# Side-chain swaps in an antibody Fv against a bacterial HMA domain-containing protein

The target, an HMA domain-containing protein: MVKKVFLIKDMHCTACVMRVEGIEDDLPGIKHISASYQKQQMSVEYDENQVSEAQIISAVARLGYHVEMN

The starting Fv: VH: QVQLVQSGAEVRKPGASVTVSCKTSGYTFTKFPVVWVRQAPGQGLEWMGVILPKFGQTYFAQKFKGRVTLTRDTSTSTVFMELSSLRSDDTAIYYCAREPLYRVSPHSKYESPFWGQGTLVTVSS VL: DIVMTQSPLSLPVTPGEAASISCRSSQSVVIPGNLQMLDWYLQKPGQSPQLLIYLASNRDTGVPHRFSGSGSGTEFTLKISRVEAEDVGVYYCMQSYGNSTFGQGTKVEIK

Predicted starting complex, target first:
Amino acid sequence: MVKKVFLIKDMHCTACVMRVEGIEDDLPGIKHISASYQKQQMSVEYDENQVSEAQIISAVARLGYHVEMN
Amino acid sequence: QVQLVQSGAEVRKPGASVTVSCKTSGYTFTKFPVVWVRQAPGQGLEWMGVILPKFGQTYFAQKFKGRVTLTRDTSTSTVFMELSSLRSDDTAIYYCAREPLYRVSPHSKYESPFWGQGTLVTVSS
Amino acid sequence: DIVMTQSPLSLPVTPGEAASISCRSSQSVVIPGNLQMLDWYLQKPGQSPQLLIYLASNRDTGVPHRFSGSGSGTEFTLKISRVEAEDVGVYYCMQSYGNSTFGQGTKVEIK
């Protein structure tokens, strides 16, 4: 079980937050996901045996958002 | 059947606070943002802020920052709007509304907004 | 906050005429996926606002096809192909790109 915070600097509305959080519908290994457009951050808790960091980044990127890591 | 039912009309003096409730039913409360919009007599619509009920995140128009508080009670599916330091120009009808739901894909199912009936708040000396 | 500017602010029409309302935003209201975060509302006399058009060009459920929306970026238009008496009221554009803001409203009335 891994918890990571991702930066999404082009997220700035409630619809953006809802769309980003919605990636859990396609990625069953995500246990908790929450996003904030004030912080421009997505916090994800996931089972690394079911979903990879790359899959999470790819799901957000398919929405058109740019994800940054540390 | 989706409903948003607001608390009754309020009269306040300048400097006081007011709380308007918005009780929701007929849908999953935590799935949709709830917005607050007001309209002064003879004036246009003014967006005040939004609460995302699942985690309670709030965002406010710059004009209302510091004076408006949005909270929710998930056990009663109710949203509360408190406006403090009232002035006579805060006299308005206050609406709550359920925002439309946008899914991950642009081709996802659309769900329409629903509006409360409005709550008149009158601020007079 | 993003400023939304509507034109005209008053629009008297004869029944059966076309009507056109413009809305300009102070910055682009486009989010990823080319989504135009611009909605149109109608407030009929004595009623709560009702959504007409979402995401610039999509009609809400039950909205007559005489209503159409278009535009992108900073410039948007609502058109009514043939105005009917029931279309009287105040029309608002609203952006939801950031914290939302409404335009000033356009009052449509029968002359």

None of these binders was made or tested, so every structure and outcome was computed rather than measured.

## The CDR-L3 loop

The first variant swapped L:Gly98 to Asn (H: and L: mark the antibody's sequentially numbered chains; target residues have no prefix). The glycine had only grazed His12 and Cys13. The affinity prediction was an improvement over the starting design. The asparagine hydrogen-bonded to Thr14 and Tyr37, and the pose shifted, bringing CDR-H3 against Asp26 and Leu63. Its amide probably supplied a polar anchor that glycine could not. This variant became the template, the best design so far and the basis for the next swap.

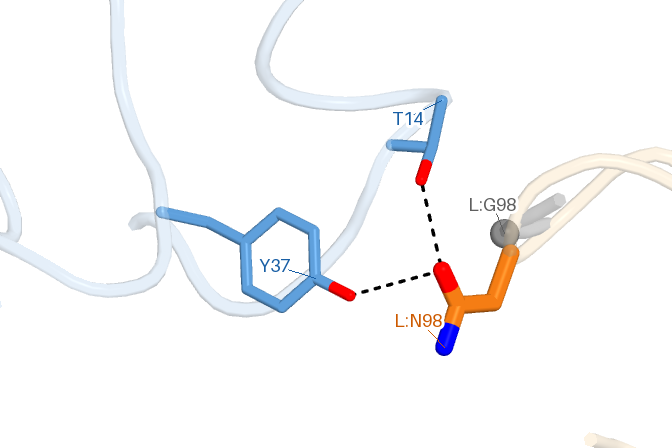
L:Gly98 to Asn near Thr14 and Tyr37, with the old binder overlaid on the new pose, the old residue gray, the new one orange and target residues blue. The close-ups each come from a single predicted structure, whose polar contacts are dashed; the text counts only contacts that most of the models share.

Next came L:Ser100 to Glu, where the serine had no lasting contact with the target. Given this swap, the binder was predicted to bind better. The glutamate found no stable partner either, so the contacts did not explain the gain. It joined the template.

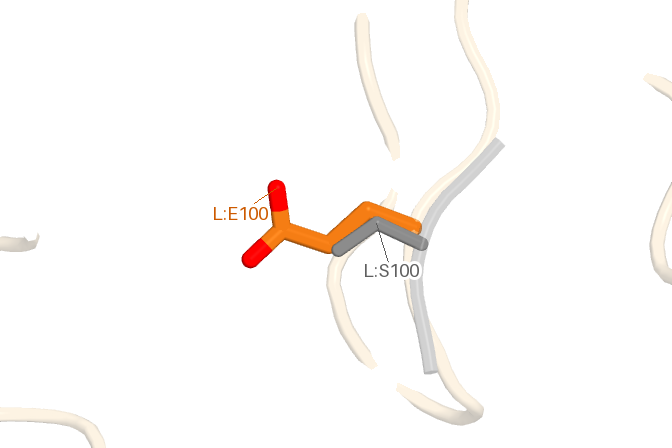
L:Ser100 to Glu, with no target residue near enough to show.

L:Tyr97 to Phe altered a residue that rested against Cys13 and shared a backbone-to-backbone hydrogen bond with Ala15. The swap merited a look because it impaired predicted binding. Phenylalanine preserved those contacts, so the missing hydroxyl may have mattered in a way they did not reveal. The template kept tyrosine.

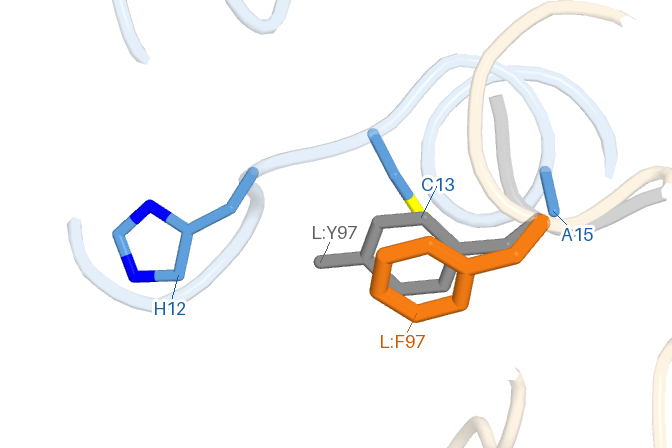
L:Tyr97 to Phe beside His12, Cys13 and Ala15.

## CDR-H2 between strand and helix

H:Phe55 to His replaced a ring that lay against His32 and Ile33 in a target strand. When it entered the template, predicted binding declined. The histidine hydrogen-bonded to His32 and the Ile33 backbone, but the pose moved, and packing was lost between H:Lys54 and Glu24 and between L:Tyr97 and Cys13. In this pose, the losses may have outweighed the new bonds. Phenylalanine stayed.

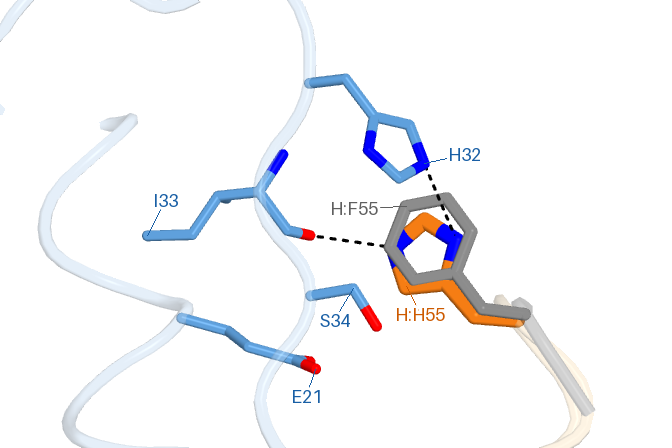
H:Phe55 to His near Glu21, His32, Ile33 and Ser34, with the old binder overlaid on the new pose.

Next door, H:Lys54 to Arg changed a residue that formed a salt bridge with Glu24 on a target helix. The affinity forecast showed no real departure from the template. Arginine made the same bridge and packing, suggesting that either positive side chain served. Lysine was retained.

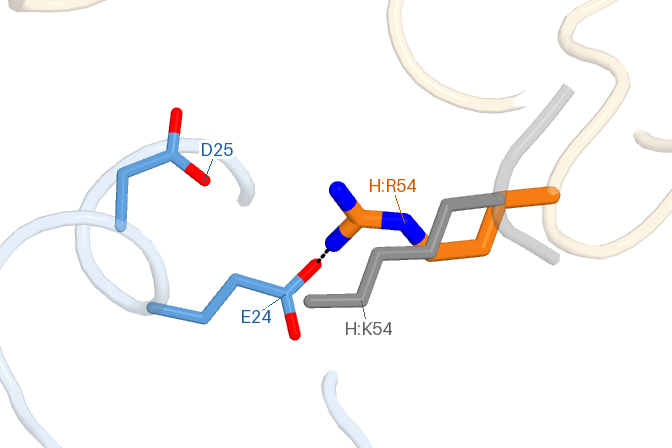
H:Lys54 to Arg beside Glu24 and Asp25.

## CDR-L1 and the CDR3 loops

In CDR-L1, L:Ile31 to Val shortened a side chain that leaned on Arg19. With valine, the binder was expected to bind much as before. It still met Arg19, and the backbone of L:Pro32 gained a hydrogen bond to that residue. A smaller branched hydrophobe seemed sufficient, but the template kept isoleucine.

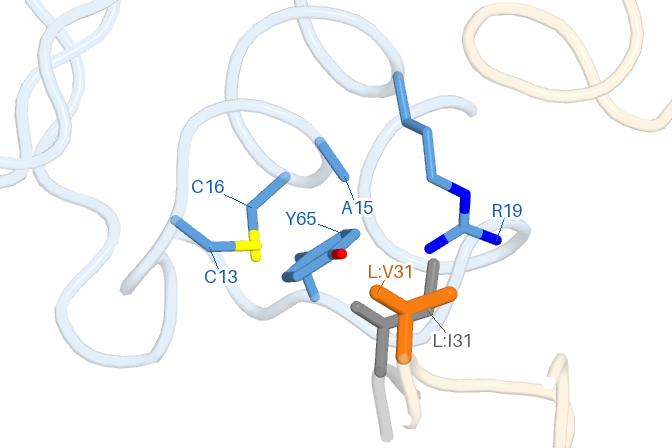
L:Ile31 to Val among Cys13, Ala15, Cys16, Arg19 and Tyr65.

L:Asn98 to Gly restored the starting residue in CDR-L3. In the current template, the asparagine lay against Cys13 and hydrogen-bonded to the side chain and backbone of Thr14. This swap was instructive because it severely impaired predicted binding. Glycine merely brushed His12 and Cys13, and some CDR-H2 packing on Thr14, Met18 and Glu24 disappeared. That supported an anchoring role for the asparagine, which stayed.

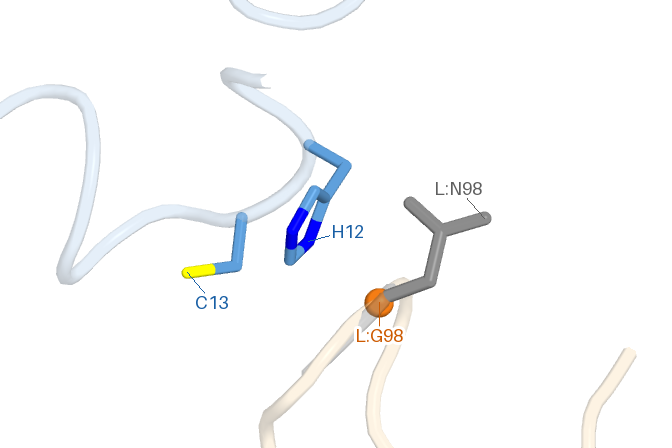
L:Asn98 to Gly near His12 and Cys13, with the old binder overlaid on the new pose.

In CDR-H3, H:His107 to Arg replaced a residue that touched and hydrogen-bonded to Asp26. When arginine was introduced, computed binding held steady. It formed a salt bridge with Asp26 but also came close to the positive Arg62, so attraction and repulsion may have cancelled. Histidine remained.

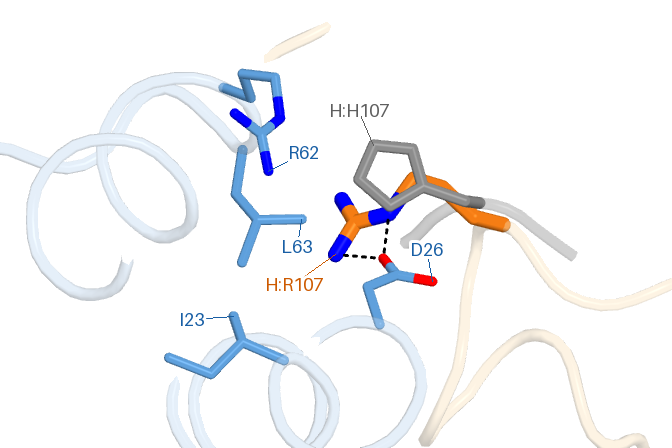
H:His107 to Arg among Ile23, Asp26, Arg62 and Leu63.

Back in CDR-L3, L:Ser96 to Asn enlarged a residue that scarcely reached Ala15. The affinity prediction was essentially unchanged from the template. Asparagine made the same glancing contact, probably too remote for its amide to be useful, and was not adopted.

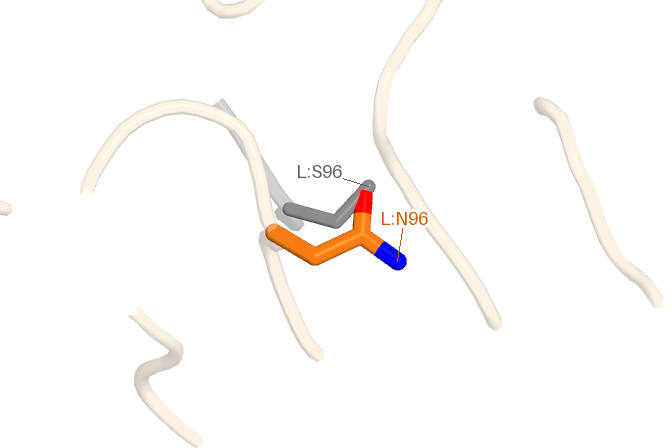
L:Ser96 to Asn, with no target residue within drawing distance.

L:Tyr97 to Pro returned to the tyrosine that contacted Cys13 and bonded to the Ala15 backbone. Given proline, the binder was predicted to bind worse. The new residue only skimmed His12 and Cys13, the Ala15 bond vanished, and L:Asn98 lost its packing against Cys13. Removing the aromatic ring and constraining the backbone may have unseated the loop. The swap was dropped.

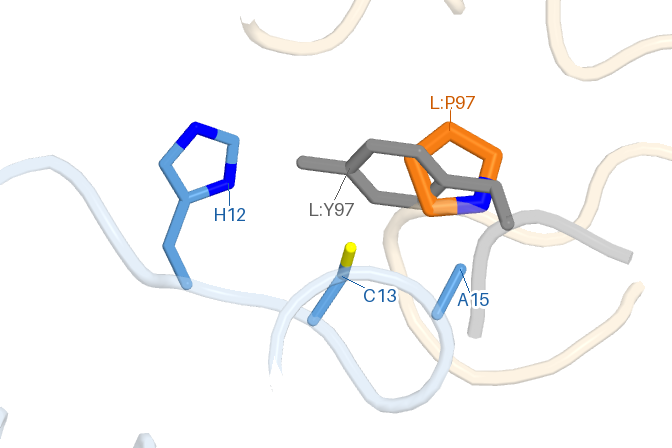
L:Tyr97 to Pro beside His12, Cys13 and Ala15.

## The light-chain side of the interface

L:Gly33 to Leu added a side chain at a CDR-L1 position that had no persistent target contact. The swap deserved attention because it improved predicted binding. Leucine settled against Leu63 on a target helix, probably burying nonpolar surface that glycine had left exposed. It was carried into the template alongside L:Asn98 and L:Glu100.

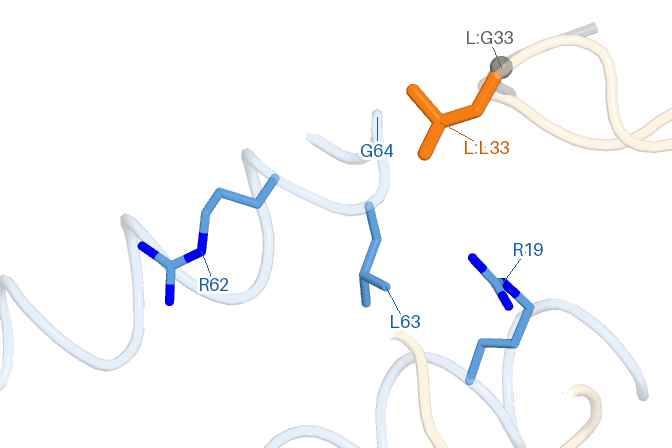
L:Gly33 to Leu near Arg19, Arg62, Leu63 and Gly64.

L:Tyr97 to Ser put a small polar residue in place of the tyrosine, which still engaged Cys13 and Ala15. When it was introduced, predicted binding fell sharply. Serine hardly reached His12 and Cys13, the backbone bond to Ala15 was lost, and the pose shifted. A hydroxyl without the ring apparently could not hold this loop in place. Tyrosine stayed.

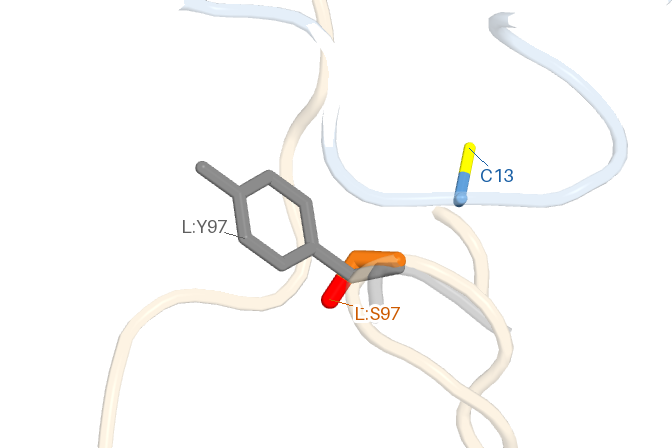
L:Tyr97 to Ser near Cys13, with the old binder overlaid on the new pose.

L:Tyr97 to Pro was then tried on the template containing L:Leu33, starting from the same contacts with Cys13 and Ala15. The affinity forecast was a steep decline. Proline made only faint contact with Cys13, Thr14 and Ala15, and H:His107 lost its hydrogen bond to Asp26. Since serine had also lost the Ala15 bond, the missing ring seemed a likelier common cause than proline's rigidity. The template was unchanged.

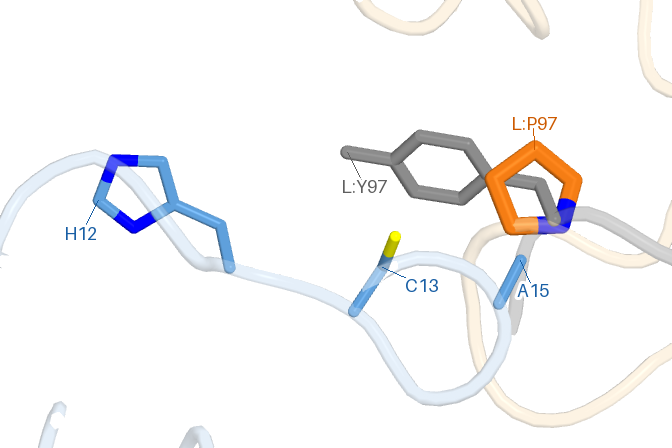
L:Tyr97 to Pro with His12, Cys13 and Ala15.

L:Ile31 to Ser made the residue resting on Arg19 small and polar. With this swap, the binder was expected to bind far worse. No reliable pose emerged, so the new contacts could not be read. Because valine had been tolerated, loss of nonpolar bulk was a plausible but uncertain cause. Isoleucine was kept.

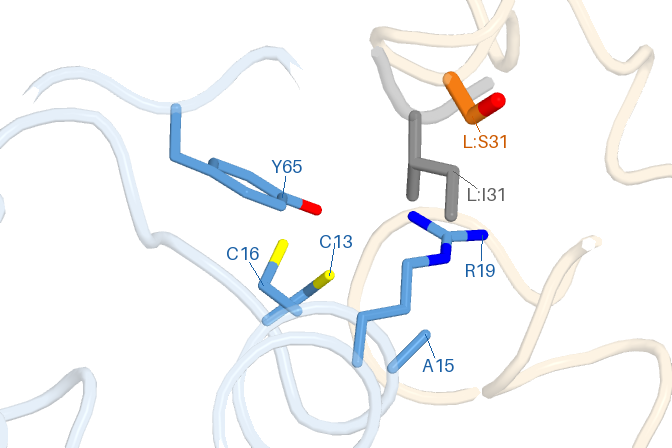
L:Ile31 to Ser among Cys13, Ala15, Cys16, Arg19 and Tyr65.

## The CDR-H2 and CDR-L1 contacts

H:Phe55 to His was revisited in the updated template, where the phenylalanine lay against His32. The repeat was informative because it left predicted binding about level. This time histidine hydrogen-bonded to Glu24 rather than to the strand, without the earlier change of pose. Its effect seemed to depend on the surrounding design, but it had helped in neither setting and was set aside.

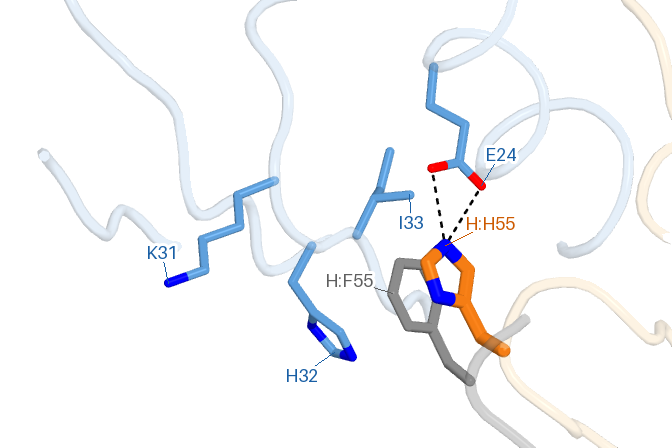
H:Phe55 to His near Glu24, Lys31, His32 and Ile33.

Also in CDR-H2, H:Tyr59 to Trp enlarged a ring that covered Thr14 and Met18. When tryptophan went into the template, modelled binding held steady. It kept those contacts and also reached Val17, suggesting that this helix face had room for a larger ring but gained little from it. Tyrosine remained.

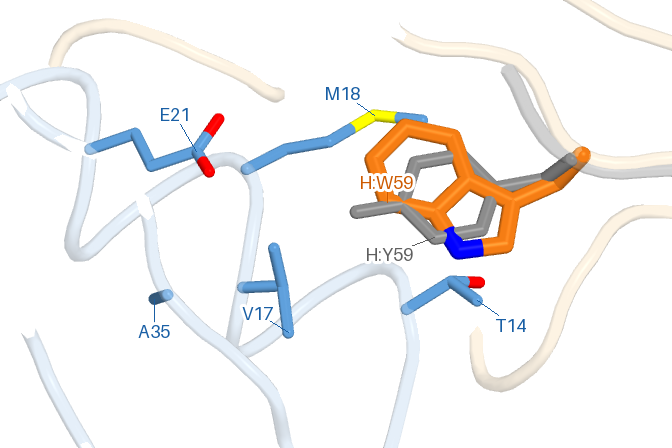
H:Tyr59 to Trp among Thr14, Val17, Met18, Glu21 and Ala35.

L:Leu33 to Glu placed a charge where the leucine had met Leu63. Given glutamate, the binder was predicted to bind worse. It traded that packing for a salt bridge with Arg19, while H:His107 lost hold of Asp26. The bridge probably did not repay the lost contacts and the cost of stripping water from the charges. Leucine stayed.

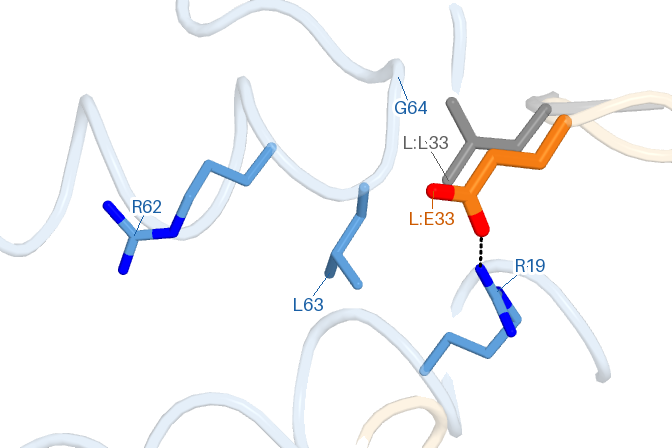
L:Leu33 to Glu near Arg19, Arg62, Leu63 and Gly64.

## The whole interface

The best design combined L:Gly98 to Asn, L:Ser100 to Glu and L:Gly33 to Leu. It was predicted to bind far better than the starting Fv, and its interface was modelled with confidence.

Its sequence: VH: QVQLVQSGAEVRKPGASVTVSCKTSGYTFTKFPVVWVRQAPGQGLEWMGVILPKFGQTYFAQKFKGRVTLTRDTSTSTVFMELSSLRSDDTAIYYCAREPLYRVSPHSKYESPFWGQGTLVTVSS VL: DIVMTQSPLSLPVTPGEAASISCRSSQSVVIPLNLQMLDWYLQKPGQSPQLLIYLASNRDTGVPHRFSGSGSGTEFTLKISRVEAEDVGVYYCMQSYNNETFGQGTKVEIK

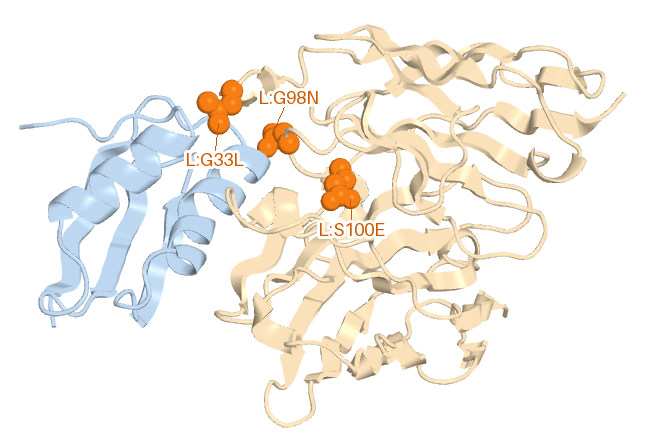
The final complex, with the target pale blue, the binder pale orange and side chains that differ from the start as orange spheres.

Against this target, the predictions favored a CDR-L3 fitted closely to Cys13, Thr14 and Ala15, with both the ring and hydroxyl of L:Tyr97 and the hydrogen-bonding amide of L:Asn98. L:Glu100 was also favored, for no visible reason. In CDR-L1 they preferred nonpolar side chains: L:Ile31 or valine against Arg19, and L:Leu33 against Leu63.

The heavy chain tolerated some related residues without predicted gain. H:Lys54 or arginine suited Glu24, H:Tyr59 or tryptophan suited Thr14 and Met18, and H:His107 or arginine suited Asp26. H:Phe55 was a safer choice than histidine beside His32.

The predictions argued against replacing L:Tyr97, removing the side chain of L:Asn98, shrinking L:Ile31 to serine or turning L:Leu33 into glutamate. They also gave no support for trading established packing at H:Phe55 or L:Leu33 for a new hydrogen bond or salt bridge.